# Substitutions in a minibinder against toxin CcdB

The target is toxin CcdB from Alphaproteobacteria.

Target sequence: MPKFDVYRLQDGGGLVLDCQADLLSDFGTRFVVPLLSCGEAPKPVARLNPIFTIEGRDYVMLPQLAASIPSSELQLKVTSLRDHDLTVGNALDMLISGF

Starting binder sequence: SRLRRFRELLAAWDAAIDILIRAVEKLVRERRIVSAEVDRRLREAAEFLAEVEEVAREIERRPIGEIEAAVERLERRYDRLRDALDDLIERYAS

Modelled complex:
């Protein structure tokens, strides 16, 4: 299950970004970060909340709302943000270490 | 649901402002800043977090209309405070 894959959660739960490293794990959870459409998201904080275009719409990454969820909830892959790996990494570093 | 969305906004605001507070406090220490403006903004940020946390505690106990009004007021305060703290960081990080 690749890091940087974007999934649509069931029951209208929105988009999440898989931020878990390529760990082989049988315990069945993933560290995910929500992606909220720009109309729904709070005004972004620089570097913490980067914006990505997904399926023609702009989404804000919100590391501050990260969660661990069952891998079984990650079934509907939409795209990958691997091409943005440095930007995603910088946002996660902001969450953990600050400016 | 509307309540779930309000919870998400409150949580996002709380965490974002907390991170900005820590960034400003780090700059204050590193650059030895002495500024009434910085002190005022940090106090305003702390008051904002206290209200966000209070609304989050009361979200299931109060009428939805009161919660919605509070969230709308907090959104405007968040926008202003985020801009003010970001301005301080940009000003002193250079």
């Amino acid at each position: 299950m690749p890091k940087f894959d974007v999934y649509r959660l069931q029951d209208g739960g929105g988009l999440v970004l898989d931020c878990q490293a390529d760990l082989l794990s049988d315990f069945g959870t993933r560290f995910v970060v929500p992606l909220l459409s720009c109309g729904e998201a709070p005004k972004p904080v620089a570097r913490l909340n980067p914006i990505f275009t997904i399926e023609g719409r702009d989404y804000v990454m919100l590391p501050q709302l990260a969660a661990s969820i069952p891998s079984s909830e990650l079934q509907l892959k939409v795209t990958s943000l691997r091409d943005h790996d440095l930007t995603v990494g910088n946002a996660l570093d902001m969450l953990i270490s600050g400016f | 649901s509307r309540l779930r969305r309000f919870r998400e906004l409150l949580a996002a605001w709380d965490a974002a402002i907390d991170i900005l507070i820590r960034a400003v406090e780090k700059l204050v220490r590193e650059r030895r800043i002495v500024s009434a403006e910085v002190d005022r903004r940090l106090r305003e940020a702390a008051e904002f977090l206290a209200e966000v946390e209070e609304v989050a505690r009361e979200i299931e106990r109060r009428p939805i209309g009161e919660i919605e009004a509070a969230v709308e007021r907090l959104e405007r305060r968040y926008d202003r405070l985020r801009d003010a703290l970001d301005d301080l960081i940009e000003r002193y990080a250079s």

All structures and binding effects described here come from computation, and none has been measured.

## E8I and R82L

This mutant combines E8I in binder helix 1 with R82L in helix 3. Glu8 only grazes target Leu65. Arg82 hydrogen-bonds to the backbone of target Pro44 and lies against target Lys43, bringing like charges close together.

The calculation favors the pair, and the mutant becomes the working design. Ile8 brushes target Leu36 and Leu65, while Leu82 rests against target Lys43 and Val45. Trading charge repulsion for nonpolar contact probably outweighs the lost hydrogen bond, although the two substitutions cannot be credited separately.

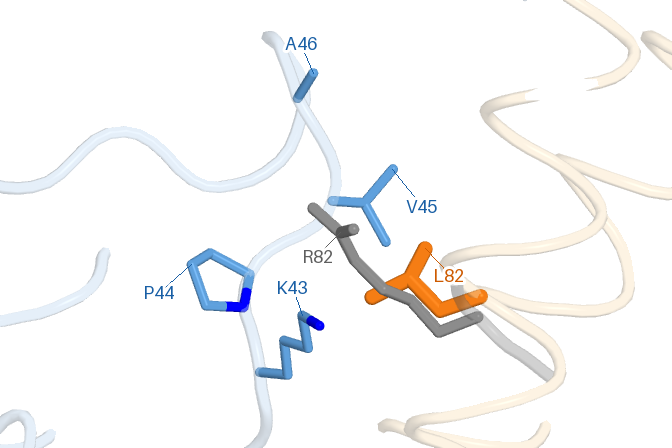
R82L near target Lys43, Pro44 and Val45, with the old side chain in gray, the new one in orange and target residues in blue. The close-ups each come from a single predicted structure, whose polar contacts are dashed; only those that persist from model to model count as bonds in the text.

## L20R

Binder Leu20, in helix 1, sits against target Val45 and Phe99. L20R replaces it with a longer, positively charged side chain.

The substitution is strongly disfavored, so Leu20 stays. No reliable binding arrangement is predicted for the mutant. A likely reason is that arginine would have to shed water beside hydrophobic residues that offer nothing to balance its charge.

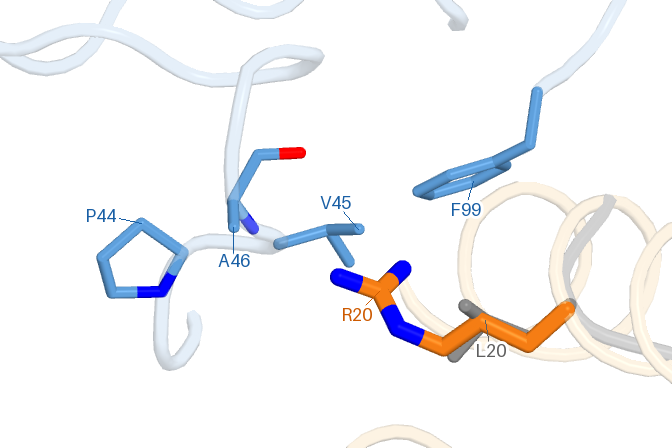
L20R laid onto the earlier design's pose, beside target Val45 and Phe99.

## A12S

A12S adds a hydroxyl to binder Ala12, a helix 1 residue in contact with target Leu65.

The calculation disfavors this mutant, and it is set aside. Ser12 still meets target Leu65 and forms a hydrogen bond to target Gln64. That bond may not repay the cost of partly burying a polar group, and serine also supports a helix less well than alanine does.

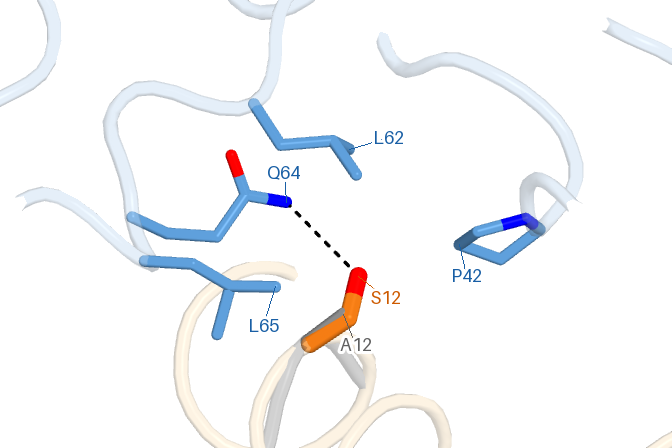
A12S with target Pro42, Gln64 and Leu65.

## A15G

One turn along helix 1, binder Ala15 leans on target Gln64. A15G removes its methyl group.

This change is favored and joins E8I and R82L in the working design. Gly15 has little contact with target Gln64, but the backbone of binder Ala12 now hydrogen-bonds to that residue, and binder Ile19 gains contact with target Leu95. Glycine usually destabilizes a helix, so the benefit plausibly comes from letting helix 1 settle more closely against the target.

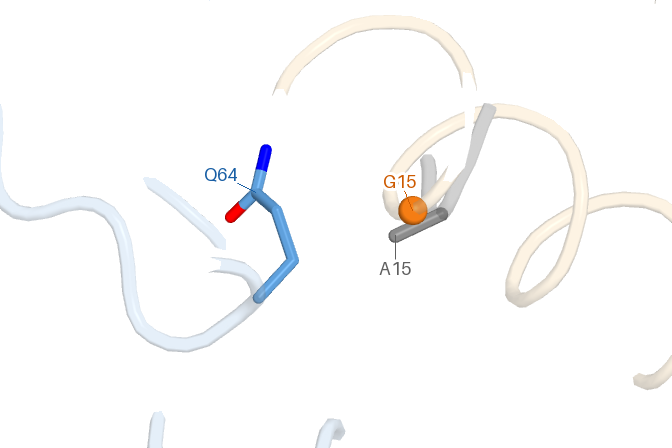
A15G next to target Gln64.

## Y78D and D79Q

Y78D and D79Q alter neighbors in binder helix 3. Tyr78 lies against target Pro42 and Lys43 and hydrogen-bonds to the lysine's backbone, whereas Asp79 only just reaches that lysine.

Together they are heavily disfavored by the calculation, and neither is kept. Gln79 makes fuller contact with target Lys43, but Asp78 merely skims it, and binder Ala12 loses target Leu65. Removing the tyrosine's ring and hydrogen bond is the likelier cause, though the pairing leaves this unproven. A negative charge near a lysine seems a poor replacement for a close fit.

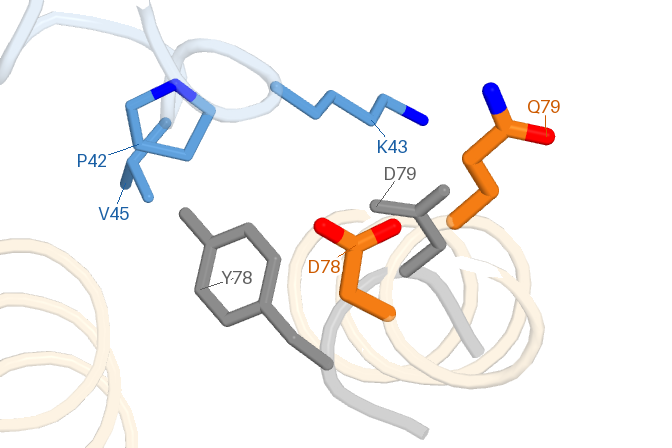
Y78D and D79Q with target Pro42, Lys43 and Val45.

## A12S alongside Gly15

Here A12S is made in the working design that carries Gly15. Binder Ala12 now touches target Pro42 and Leu65, and its backbone hydrogen-bonds to target Gln64.

Serine is again disfavored, and alanine remains. Ser12 keeps the backbone bond and the contact with target Pro42 but loses target Leu65, while binder Tyr78 slips off target Pro42. The same outcome in both backgrounds suggests that this spot suits a small nonpolar side chain.

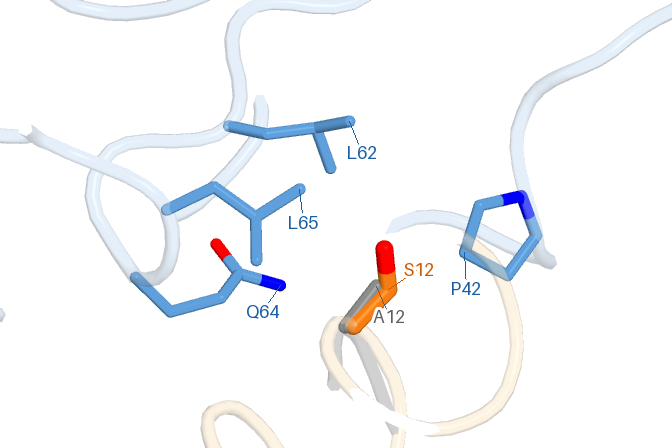
A12S in the Gly15 background, with target Pro42, Gln64 and Leu65.

## A23T

Binder Ala23, in helix 1, rests on target Phe99. A23T introduces a larger, branched side chain with a hydroxyl.

The calculation shows no real preference, and the working design keeps alanine. Thr23 makes only glancing contact with target Phe99, and binder Tyr78 loses its contact with target Pro42. The contacts do not explain why these losses carry no apparent cost.

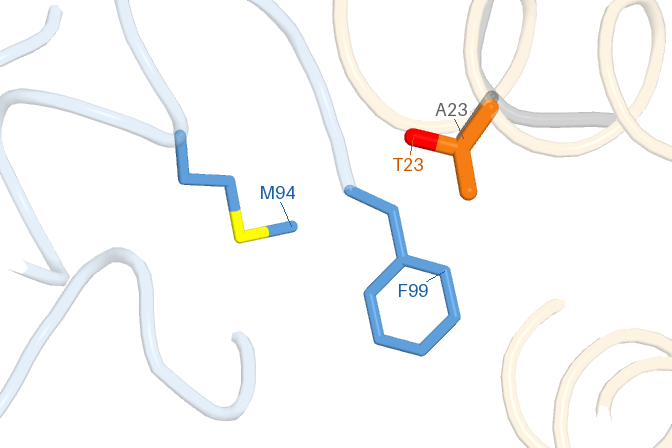
A23T near target Met94 and Phe99.

## L82V

L82V shortens binder Leu82, the helix 3 residue that lies against target Lys43 and Val45.

Valine is favored by the calculation and replaces leucine in the working design. Val82 touches the same target residues, and binder Asp86, a turn away, gains a hydrogen bond to the backbone of target Ala46. The smaller side chain may let helix 3 approach this target loop more closely. Across arginine, leucine and valine, position 82 appears best served by a compact nonpolar residue.

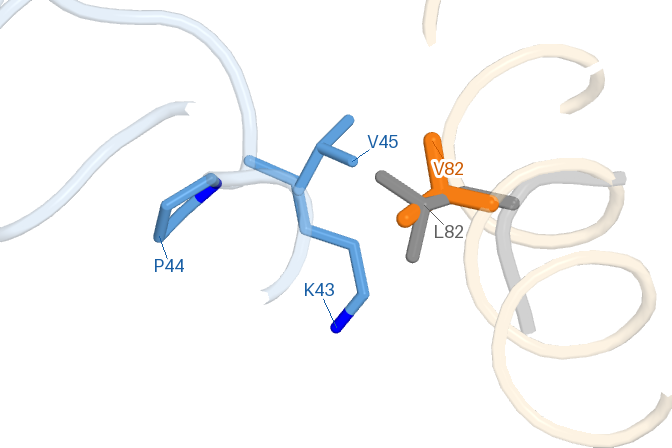
L82V against target Lys43, Pro44 and Val45.

## D86F

D86F puts an aromatic ring in place of binder Asp86, which hydrogen-bonds to the backbone of target Ala46.

The mutant is disfavored and is not carried forward. Phe86 contacts target Ala46 and Phe99, and binder Leu20 also reaches that phenylalanine. However, the hydrogen bond is gone and binder Ile19 loses target Met94. The added hydrophobic contact apparently does not make up for those losses.

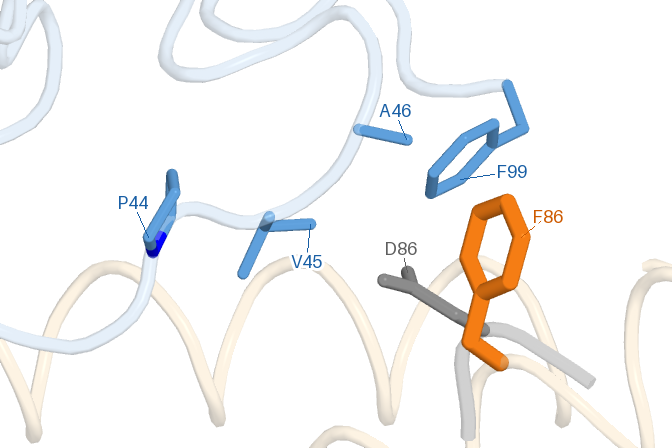
D86F with target Val45, Ala46 and Phe99.

## K26I and D86L

This mutant pairs K26I in binder helix 1 with D86L in helix 3. Lys26 has only faint contact with target Phe99, while Asp86 bonds to the backbone of target Ala46.

The calculation disfavors the combination by a wide margin, leaving the working design unchanged. Ile26 has no persistent target contact, and Leu86 just grazes target Val45. Like phenylalanine, leucine has no side-chain group to accept a hydrogen bond, which may explain part of the result. K26I could also contribute by leaving a hydrophobic side chain without a partner on the target.

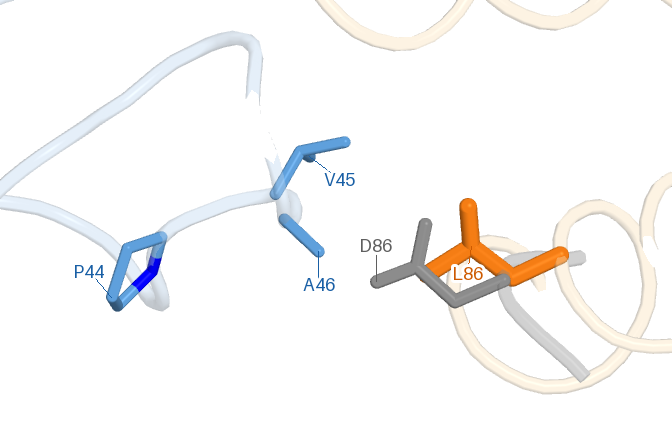
D86L beside target Pro44, Val45 and Ala46.

## L27F

Binder Leu27, in helix 1, meets target Phe99. L27F keeps the position hydrophobic but makes it aromatic.

Phenylalanine is disfavored here, so Leu27 is retained. Phe27 still meets target Phe99, and the contacts give no clear reason for the difference. The rigid ring may simply fit the space less well.

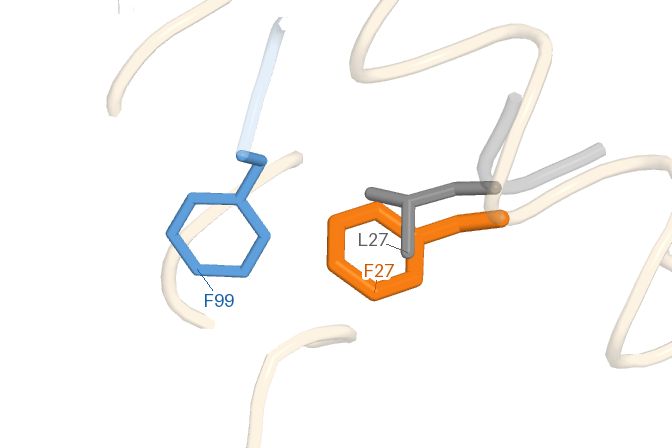
L27F next to target Phe99.

## D79R

In the working design, binder Asp79 in helix 3 lies against target Lys43. D79R reverses its charge.

The calculation disfavors the reversal, and Asp79 stays. Arg79 remains in contact with target Lys43, but binder Asp86 loses its hydrogen bond to target Ala46. A positive charge beside the lysine probably repels it and may shift helix 3 along the loop.

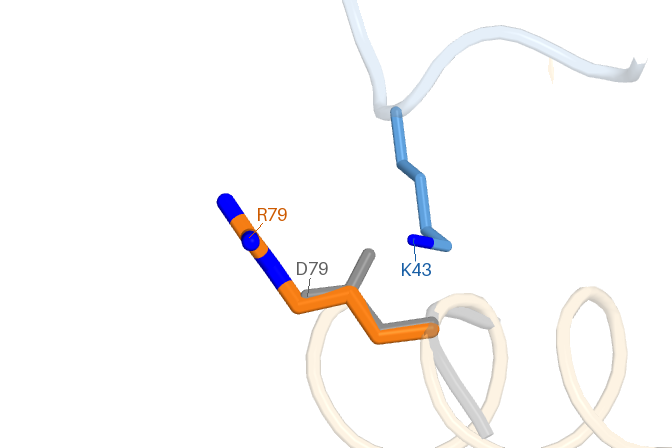
D79R beside target Lys43.

## I19F

Binder Ile19 extends from helix 1 into a hydrophobic patch formed by target Leu48, Met94 and Leu95. I19F enlarges this side chain.

The larger residue is disfavored and is not adopted. Phe19 keeps target Leu48 and Met94 and adds target Val45 and Phe99, but it gives up target Leu95. The bond from binder Asp86 to target Ala46 also disappears. The ring may wedge into the interface in a way that disturbs the fit nearby.

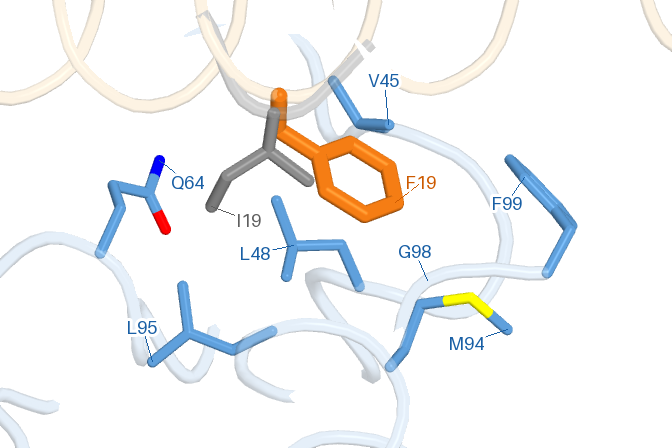
I19F among target Val45, Leu48, Met94, Leu95 and Phe99.

## R5P and D79Y

R5P changes binder Arg5, which touches target Glu40 from early in helix 1. It comes with D79Y, at the helix 3 aspartate that contacts target Lys43.

This mutant is strongly disfavored by the calculation, and both substitutions are dropped. Pro5 makes no lasting contact with the target. Tyr79 still meets target Lys43, but binder Tyr78 loses target Pro42 and binder Asp86 loses its bond to target Ala46. Proline may distort helix 1, and tyrosine may crowd the target loop while removing a helpful negative charge. Their shares of the effect are unknown.

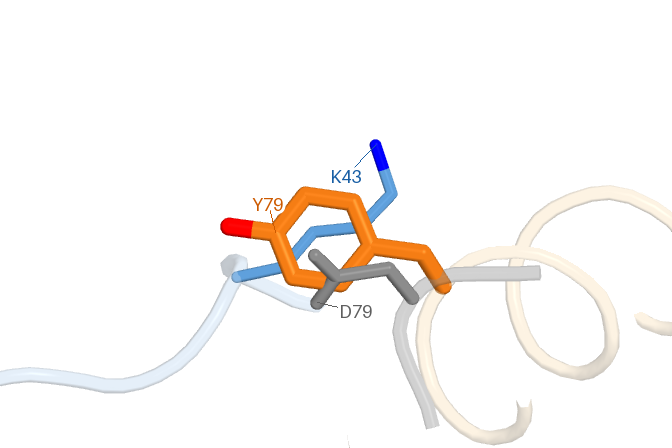
D79Y beside target Lys43.

## A16Q and D83E

A16Q enlarges binder Ala16, which lightly touches target Val45, Leu48 and Gln64 from helix 1. D83E lengthens binder Asp83 in helix 3, the salt-bridge partner of target Lys43.

The calculation sharply disfavors the pair, and the working design stands. The mutant cannot be placed on the target with confidence, so there are no new contacts to interpret. Since glutamate preserves the charge, crowding by Gln16 seems the more probable cause, but a disturbed salt bridge cannot be excluded.

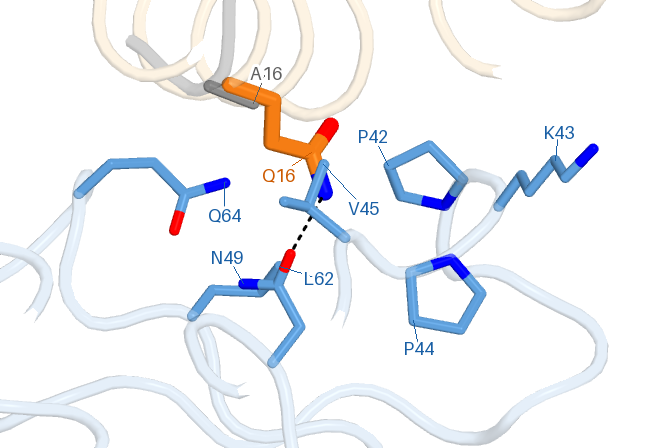
A16Q with nearby target residues, including Val45, Asn49 and Gln64.

## R4S

Binder Arg4, near the start of helix 1, has no sustained contact with the target. R4S makes it small and uncharged.

The substitution is essentially neutral in the calculation and is not carried forward. Ser4 does not engage the target either, which fits a position outside the interface.

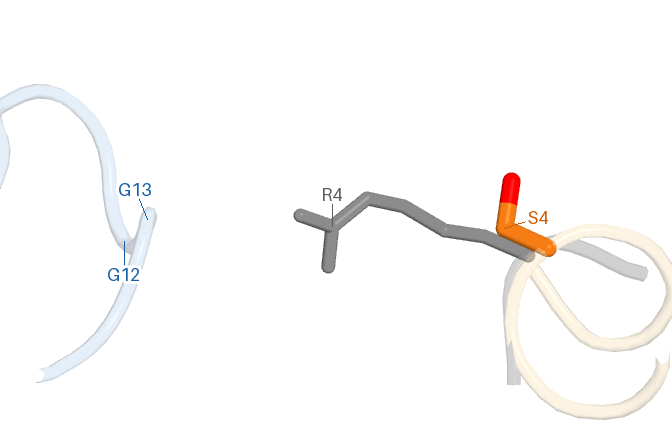
R4S with target Gly12 and Gly13.

## A16L

A16L places a bulkier hydrophobic residue at binder position 16, where alanine just reaches target Val45, Leu48 and Gln64.

Leucine is heavily disfavored, and Ala16 is kept. As with the mutant containing Gln16, no dependable bound structure emerges, and this time position 16 alone is changed. Size is probably the problem in both cases. Alanine's light contacts may mark a place where the helix passes too near the target to admit a large side chain.

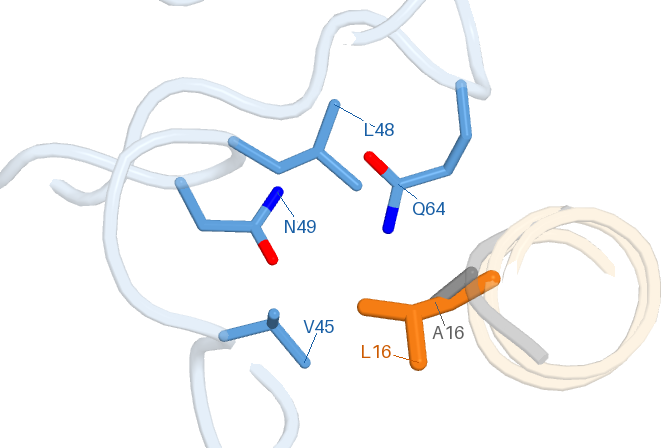
A16L among target Val45, Leu48, Asn49 and Gln64.

## The design with E8I, A15G and R82V

The best design of the series is the working design produced by L82V. Relative to the start it carries E8I, A15G and R82V, and the calculation favors it by a large margin, with a confidently predicted interface.

Final binder sequence: SRLRRFRILLAAWDGAIDILIRAVEKLVRERRIVSAEVDRRLREAAEFLAEVEEVAREIERRPIGEIEAAVERLERRYDRLVDALDDLIERYAS

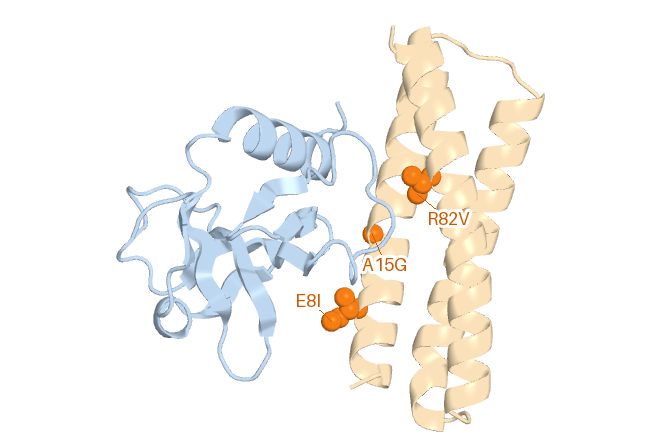
The whole final complex, with the target in pale blue, the binder in pale orange and side chains that differ from the start as orange spheres.

## What the predictions favor against CcdB

On binder helix 1, the predictions favor aliphatic side chains facing the target's hydrophobic surface: Ile19 against target Leu48, Met94 and Leu95, Leu20 against target Val45, and Leu27 against target Phe99. Binder Ala23 also meets that phenylalanine, though threonine is tolerated. Near target Gln64 they favor very small binder residues, namely Ala12, Gly15 and Ala16. Binder Leu9 and Trp13 cover target Pro42, and binder Arg5 meets target Glu40, but none of these is varied alone.

On helix 3, they favor a close match to the target loop from Pro42 to Ala46. Binder Tyr78 and Asp86 hydrogen-bond to its backbone, and the compact Val82 supplies nonpolar contact. The acidic binder residues Asp79 and Asp83 sit by target Lys43, while binder Ile89 reaches target Phe99.

The predictions argue against positive charge near target Lys43 or at binder position 20. They also disfavor serine at binder position 12, bulk at 16, phenylalanine at 19 or 27, and hydrophobic replacements for Asp86. For predicted binding to this target, a close fit that preserves hydrogen bonds to the loop backbone appears to matter more than added side-chain bulk.